# Shaping a minibinder against a RelE/ParE family toxin

Our target was a type II toxin-antitoxin system RelE/ParE family toxin from Sphingomonadales.

Target sequence: MRIEYSRDAARILARIDRATSKRIRKKVAQLAAEPETLANNVAALKGDAGLMRLRVGSWRVIFTRDMLVLEVVKVAPRGSAYERSM

Starting minibinder: SSEEEEARIYAERMREEIGKIAEEYKKEGKVKNEELLSDVAQSMSLYLAENGGDPEKLKKELREFAEDLLKKYEDNPEIASFLRRILEINQ

Backbone model:
Amino acid sequence: MRIEYSRDAARILARIDRATSKRIRKKVAQLAAEPETLANNVAALKGDAGLMRLRVGSWRVIFTRDMLVLEVVKVAPRGSAYERSM
Amino acid sequence: SSEEEEARIYAERMREEIGKIAEEYKKEGKVKNEELLSDVAQSMSLYLAENGGDPEKLKKELREFAEDLLKKYEDNPEIASFLRRILEINQ
């Protein structure tokens, strides 16, 4: 499964702490390869069809996926507007 | 295949060029806010490193990303200059 990052997600990952950015990207790779291993960290976002959220420490990865592509739409800290819409 | 490999080669080349130009700007004093320059350069580099697929699509997407950044930083002539260099190379 191919991974794609939105421009917004790429900007955030470039600005945050390097170790945190690497950990998030590694978890996204794990999600794409072995989604069942992260099932407890994934939830659907209410009101946004097809959007899902992956928890990584104090960060949330907002993503979509189909049969070919997992797209990281946004990376946000805990308590962001995306988390509140759950 | 062949398209995925071409996209990878393009991304590696562009990441190298983005890094070289960003270092040139810092070394030559062409930018006052080096942290902002680094953030802008790294966002495009990360995009290229993490996105694959069709080389023509990736090239178009990088152009659009740089154009969006140029619009965001239109009041910063030093950052705008850097982004125009990236757009020139991406042709």
């Amino acid at each position: 499964m191919r991974i794609e990052y939105s421009r917004d997600a790429a900007r955030i990952l470039a600005r945050i702490d390097r170790a945190t950015s690497k950990r998030i990207r590694k978890k996204v790779a794990q999600l794409a390869a072995e989604p069942e291993t992260l099932a407890n960290n994934v939830a659907a976002l209410k009101g946004d069809a097809g959007l899902m959220r992956l928890r990584v420490g104090s960060w949330r990865v907002i993503f979509t996926r189909d049969m070919l592509v997992l797209e990281v739409v946004k990376v946000a800290p805990r308590g962001s507007a995306y988390e509140r819409s759950m | 295949s062949s398209e995925e490999e071409e996209a990878r080669i393009y991304a590696e080349r562009m990441r190298e060029e983005i890094g070289k130009i960003a270092e040139e700007y810092k070394k030559e004093g062409k930018v006052k806010n080096e942290e902002l320059l680094s953030d802008v350069a790294q966002s495009m580099s990360l995009y290229l490193a993490e996105n694959g697929g069709d080389p023509e699509k990736l090239k178009k997407e990088l152009r659009e990303f740089a154009e969006d950044l140029l619009k965001k930083y239109e009041d910063n002539p030093e950052i705008a200059s850097f982004l125009r260099r990236i757009l020139e190379i991406n042709q």

Every structure here was modelled, so take each effect on binding as a prediction and not a measurement.

## Round 1: Positions 46, 47 and 57

We began by changing the binder from L to I at position 46, Y to F at 47 and K to F at 57. This variant was predicted to lose affinity. On the binder's second helix, L46 had rested against target A10 and L13, and Y47 against target S6, R7 and A10. K57, on the third helix, had formed a salt bridge with target E4, despite a like charge nearby at target R2.

The variant could not be placed reliably on the target. A reshaped side chain, a missing hydroxyl or a lost charge could each have been responsible, and we kept the starting design.

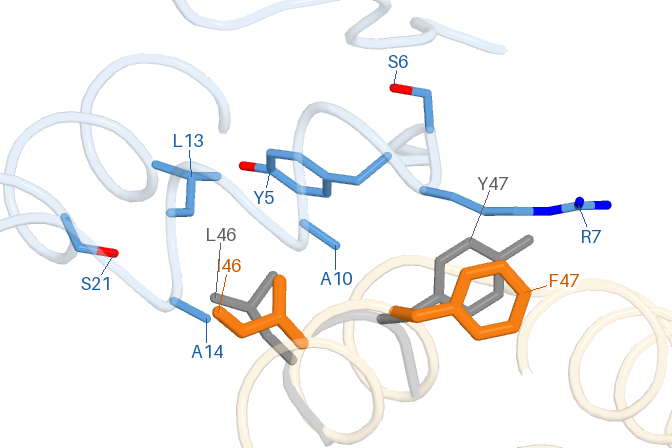
Y to F at position 47 and L to I at 46, overlaid on the earlier pose near target R7, A10 and L13, with old side chains gray, new ones orange and target residues blue. Only one of the repeated predictions is pictured each time, with dashes for its possible hydrogen bonds; the text goes by what most predictions agree on, which may be fewer bonds.

## Round 2: Position 40

Next came V to I at position 40, and all told, the variant was expected to bind more weakly. V40, on the second helix, had made no lasting contact with the target, and with I40 the binding position became uncertain. The contacts did not explain the loss, and valine stayed.

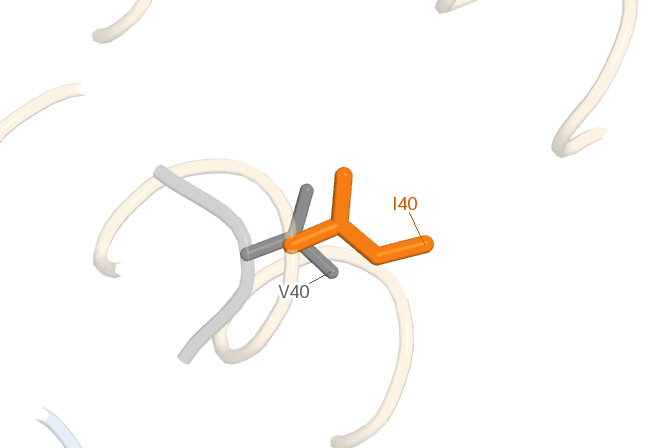
V to I at position 40, with no target residue near enough to draw.

## Round 3: Positions 50, 65 and 68

We then had E to L at position 50, F to M at 65 and D to E at 68. Their computed effect on binding was favorable. Binder E50, on the second helix, had lain against target Y5 and R25, forming a salt bridge with the arginine. L50 gave up the bridge but still touched both residues, and it reached target A10 as well. On the third helix, M65 kept the phenylalanine's contact with target R7 but lost the one with R11, while E68 preserved the salt bridge to R7.

The neighbors adjusted too. Binder L46 traded target A10 for A14, binder E61 gained a salt bridge to target R7, and binder D39 stopped nestling against target R15. Leucine may have suited the nonpolar surface around target Y5 and A10, but we could not credit any one change. All three entered the running best.

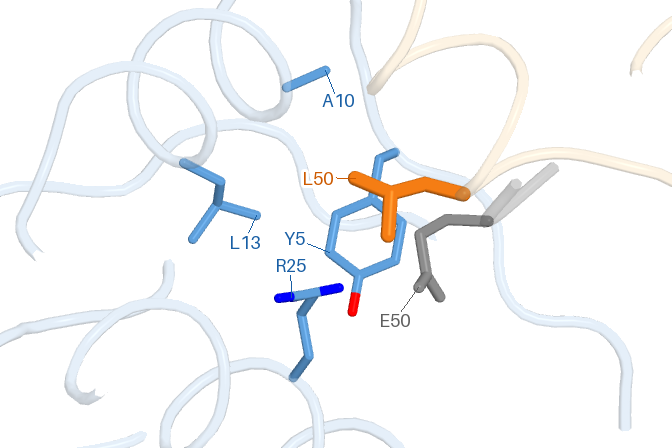
E to L at position 50, beside target Y5, A10, L13 and R25.

## Round 4: Position 50

What about L to F at position 50? The prediction was that, if this change went ahead, the running best would be by far the better binder. L50 had fitted among target Y5, A10 and R25, whereas the F50 variant found no dependable placement. Both side chains are hydrophobic, so the likely trouble was a rigid ring too bulky for that space. We kept leucine.

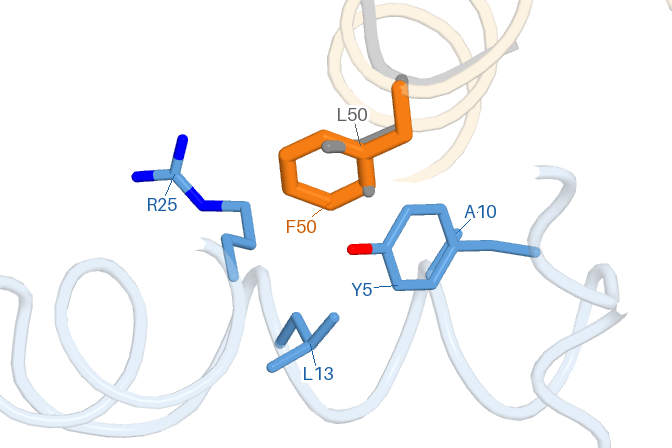
L to F at position 50, with target Y5, A10, L13 and R25.

## Round 5: Positions 50, 57 and 68

With L to V at position 50, K to Q at 57 and E to R at 68, the binder's predicted affinity fell steeply. Valine shortened the side chain facing target Y5, A10 and R25. Glutamine removed the charge that had paired with target E4, and arginine put a positive charge where glutamate had attracted target R7. Any of these might explain why the model could not settle on a complex, and none was retained.

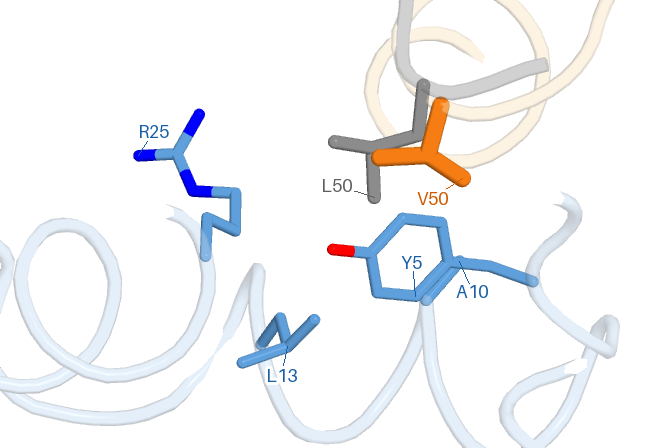
L to V at position 50, superimposed on the earlier pose by target Y5, A10, L13 and R25.

## Round 6: Position 51

The variant with N to Y at position 51 was predicted to perform worse than the running best. N51, in the loop after the binder's second helix, had touched target Y5 and made a hydrogen bond to its backbone. With tyrosine, the binding arrangement was unclear. A small amide is a natural partner for the exposed backbone of a strand, and a long aromatic side chain probably could not reproduce that geometry. Asparagine remained.

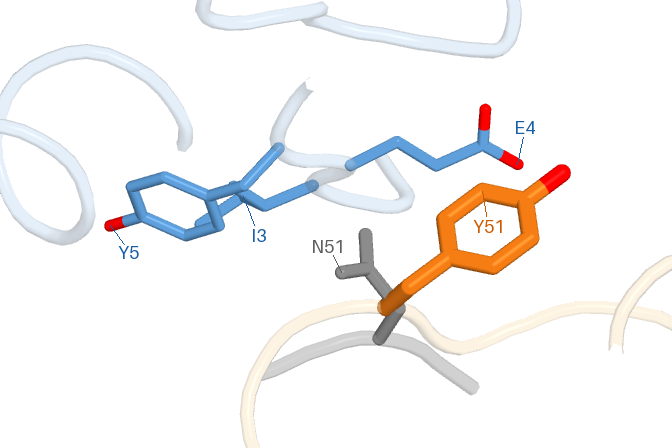
N to Y at position 51, laid over the earlier pose next to target I3, E4 and Y5.

## Round 7: Position 50

Here we saw L to V at position 50 on its own, and the variant lost a great deal of predicted affinity. The leucine's contacts with target Y5, A10 and R25 gave way to an unresolved interface. Valine is shorter and branches right beside the backbone, so it may have lacked reach and sat less comfortably in the helix. We discarded it, noting that it could have accounted for the drop in round 5 by itself.

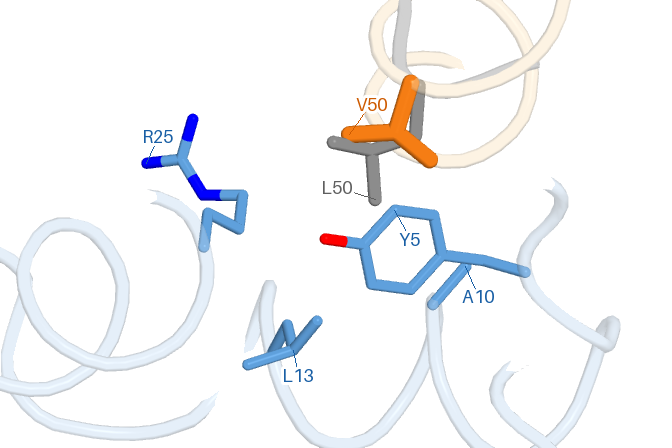
L to V at position 50, shown with target Y5, A10, L13 and R25.

## Round 8: Position 50

Now take L to I at position 50. All told, this variant was computed to bind far more weakly. Isoleucine has the same atoms as leucine, yet it yielded no trustworthy fit against target Y5, A10 and R25. That pointed to shape. The glutamate and leucine that had docked here both branch farther from the backbone than valine and isoleucine do, and neither carries phenylalanine's ring. L50 held its place.

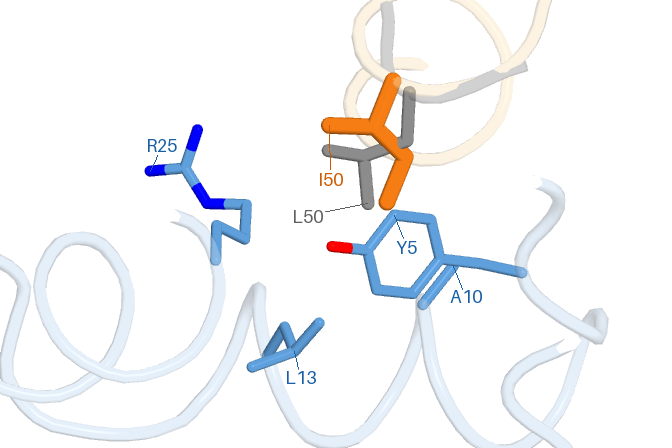
L to I at position 50, among target Y5, A10, L13 and R25.

## Round 9: Positions 11, 50 and 65

This round combined A to S at position 11, L to V at 50 and M to Y at 65. The modelled effect on binding was strongly detrimental. Binder A11, on the first helix, had no regular contact with the target, while L50 had met target Y5, A10 and R25, and M65 had met target R7. The variant could not be docked with confidence. Since V50 alone had caused a large loss, we learned little about the serine or the tyrosine, and we dropped the set.

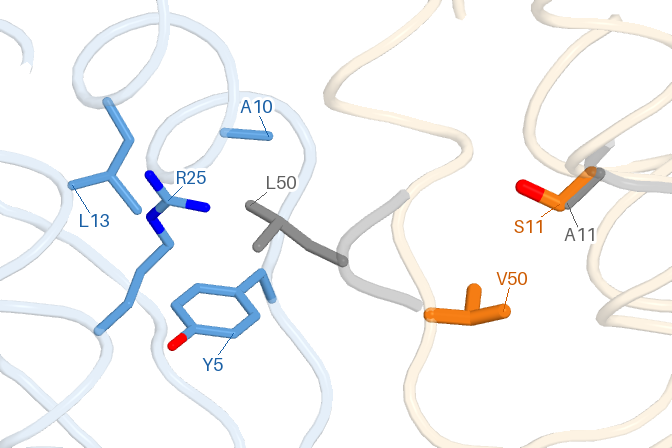
L to V at position 50 and A to S at 11, placed on the earlier pose with target Y5, A10, L13 and R25.

## Round 10: Position 61

Then came E to A at position 61, which was expected to leave the running best as the better binder. E61, on the third helix, had formed a salt bridge with target R7, and alanine only grazed that residue. Binder L50 also lost touch with target A10. Other binder acids faced R7, but this one apparently still mattered, perhaps by helping to seat the binder as well as by attracting the charge. We retained glutamate.

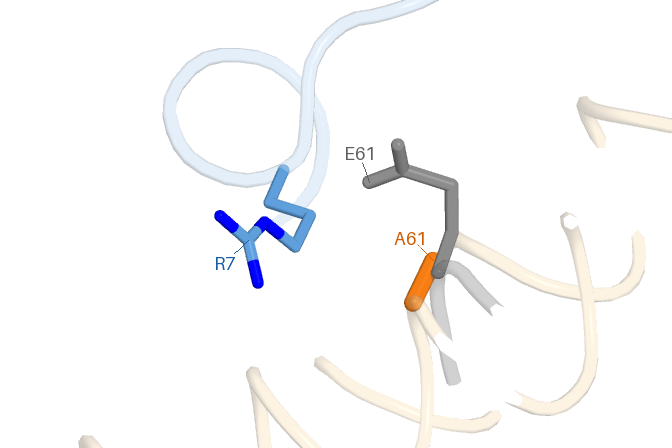
E to A at position 61, facing target R7.

## Round 11: Positions 42, 51 and 68

With Q to E at position 42, N to Y at 51 and E to K at 68, computed affinity dropped sharply. Binder Q42, on the second helix, had only brushed target A14. N51 had hydrogen-bonded to the backbone of target Y5, and E68 had paired with target R7. No reliable complex emerged. The loss exceeded that of Y51 alone, and a lysine repelling R7 was a plausible contributor, though we could not separate it from E42. All three changes were set aside.

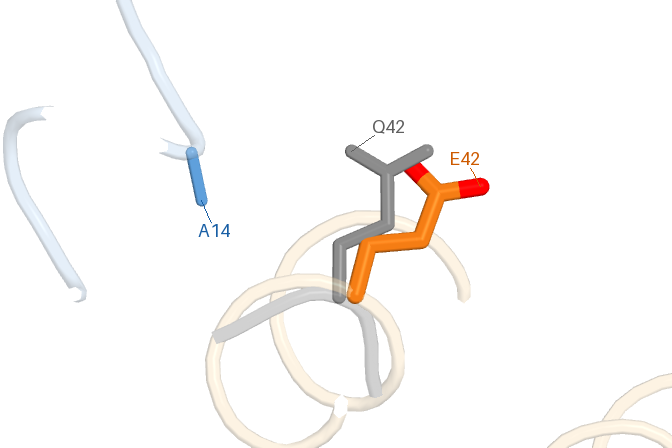
Q to E at position 42, overlaid on the earlier pose near target A14.

## Round 12: Position 46

The variant with L to M at position 46 was predicted to outperform the running best. Binder L46 had been touching target L13 and A14. Methionine kept both and recovered the contact with target A10. Its longer, unbranched and flexible side chain presumably spread more fully over this nonpolar face of the target's helix. We carried M46 forward.

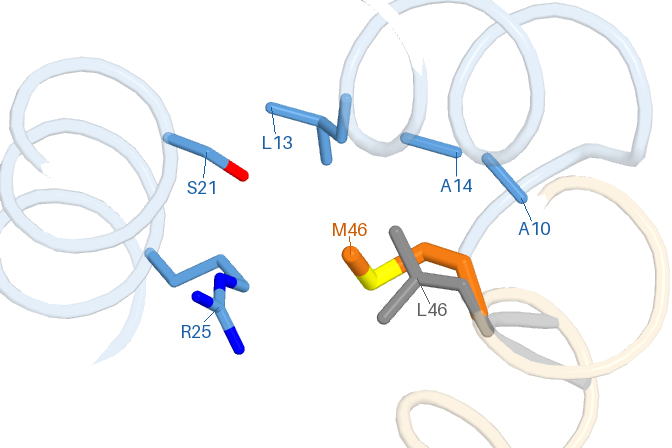
L to M at position 46, with target A10, L13, A14, S21 and R25.

## Round 13: Position 68

Next was E to H at position 68, and this variant lost much of its predicted affinity. By now, binder E68 was forming salt bridges with both target R7 and R11. With histidine, the model could no longer position the binder convincingly. Histidine is mostly uncharged at neutral pH, so it probably could not replace the attraction that an acid supplied. That reading also fitted the variants containing R68 and K68, and E68 stayed.

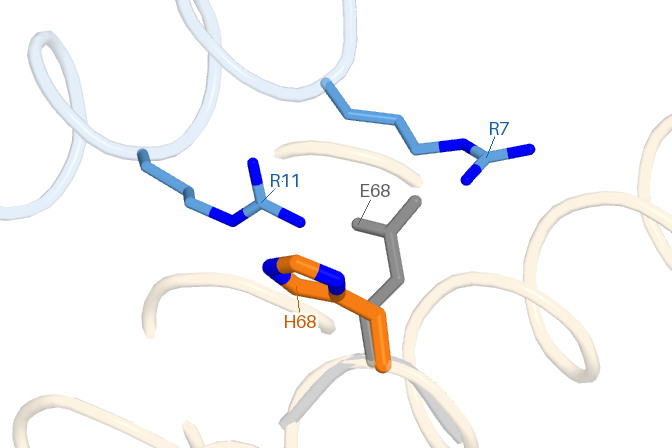
E to H at position 68, superimposed on the earlier pose beside target R7 and R11.

## Round 14: Position 65

Consider M to E at position 65. All told, the variant was predicted to bind much more strongly. Binder M65 had simply leaned on target R7. Glutamate preserved that contact and added salt bridges to target R7 and R11. Its short hydrocarbon stretch could lie along an arginine while its carboxylate met the positive charges, a pairing that neither methionine nor the original phenylalanine could offer. That likely explained the gain, and E65 joined the running best.

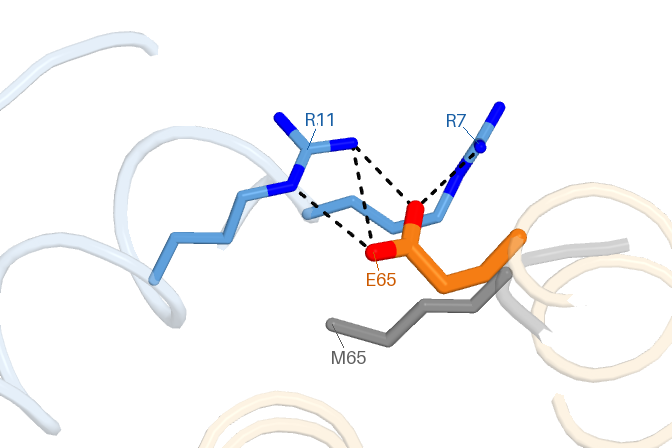
M to E at position 65, opposite target R7 and R11.

## Round 15: Positions 51, 57 and 61

We then had N to D at position 51, K to V at 57 and E to R at 61. Their predicted effect on binding was severely detrimental, and the placement became unreliable. Aspartate lacked the hydrogen bond donor that N51 may have offered the backbone of target Y5. Valine could not make K57's salt bridge to target E4, and arginine turned E61's attraction to target R7 into probable repulsion. We could not apportion the blame, and we kept none of them.

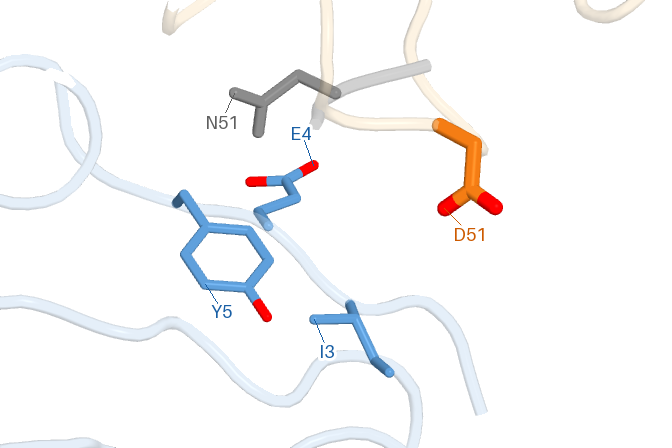
N to D at position 51, laid onto the earlier pose by target I3, E4 and Y5.

## Round 16: Positions 46, 47 and 65

This round brought M to L at position 46, Y to V at 47 and E to D at 65. The running best was expected to remain the better binder by a wide margin. Leucine undid the change that had let the binder cover target A10, L13 and A14 together. Valine removed the ring lying over target S6, R7 and A10, and aspartate kept the charge but shortened the reach toward target R7 and R11. The model gave no credible arrangement, so the individual costs remained unknown, and the running best stood.

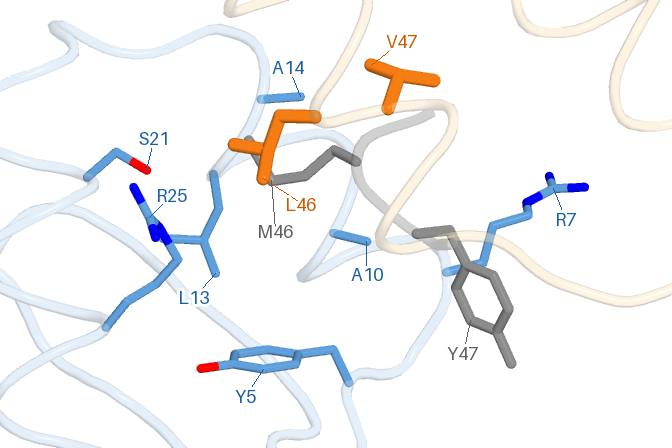
M to L at position 46 and Y to V at 47, near target R7, A10, L13 and A14.

## What this target wants

The best design overall was the one from round 14, with M46, L50, E65 and E68 in place of the starting residues. It had a confidently modelled interface and was predicted to bind far better than the start.

Final minibinder: SSEEEEARIYAERMREEIGKIAEEYKKEGKVKNEELLSDVAQSMSMYLALNGGDPEKLKKELREEAEELLKKYEDNPEIASFLRRILEINQ

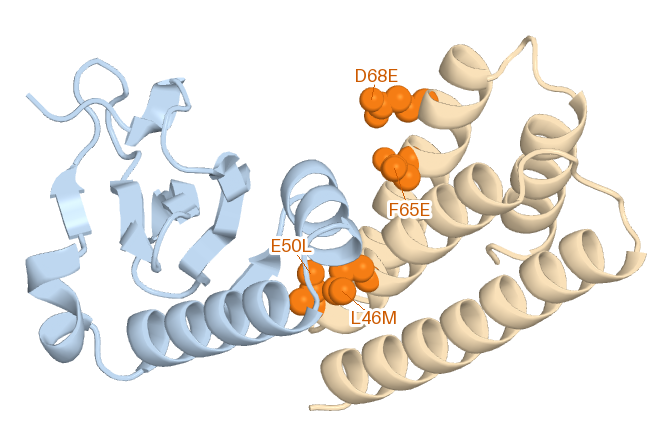
The whole final complex, with the target pale blue, the binder pale orange and the side chains that differ from the start as orange spheres.

So what did the predictions favor? On the binder's second helix, they favored nonpolar side chains of the right shape: a flexible methionine at 46 across target A10, L13 and A14, and leucine at 50 among target Y5, A10 and R25. Beside them, binder Y47 covered target S6, R7 and A10, while binder D39 and S43 met target R15. In the following loop, they favored asparagine at 51, hydrogen-bonded to the backbone of target Y5.

On the third helix, they favored negative charge, with glutamates at 61, 64, 65 and 68 pairing with target R7, and the last two also with R11. Binder K57 supplied the opposite charge for target E4. Y47 and K57 were only ever changed alongside other residues, and E64 never was, so the case for those three was less direct.

The predictions argued against phenylalanine, valine or isoleucine at 50, tyrosine at 51 and, for unclear reasons, isoleucine at 40. They also argued against removing or reversing the negative charges facing target R7 and R11.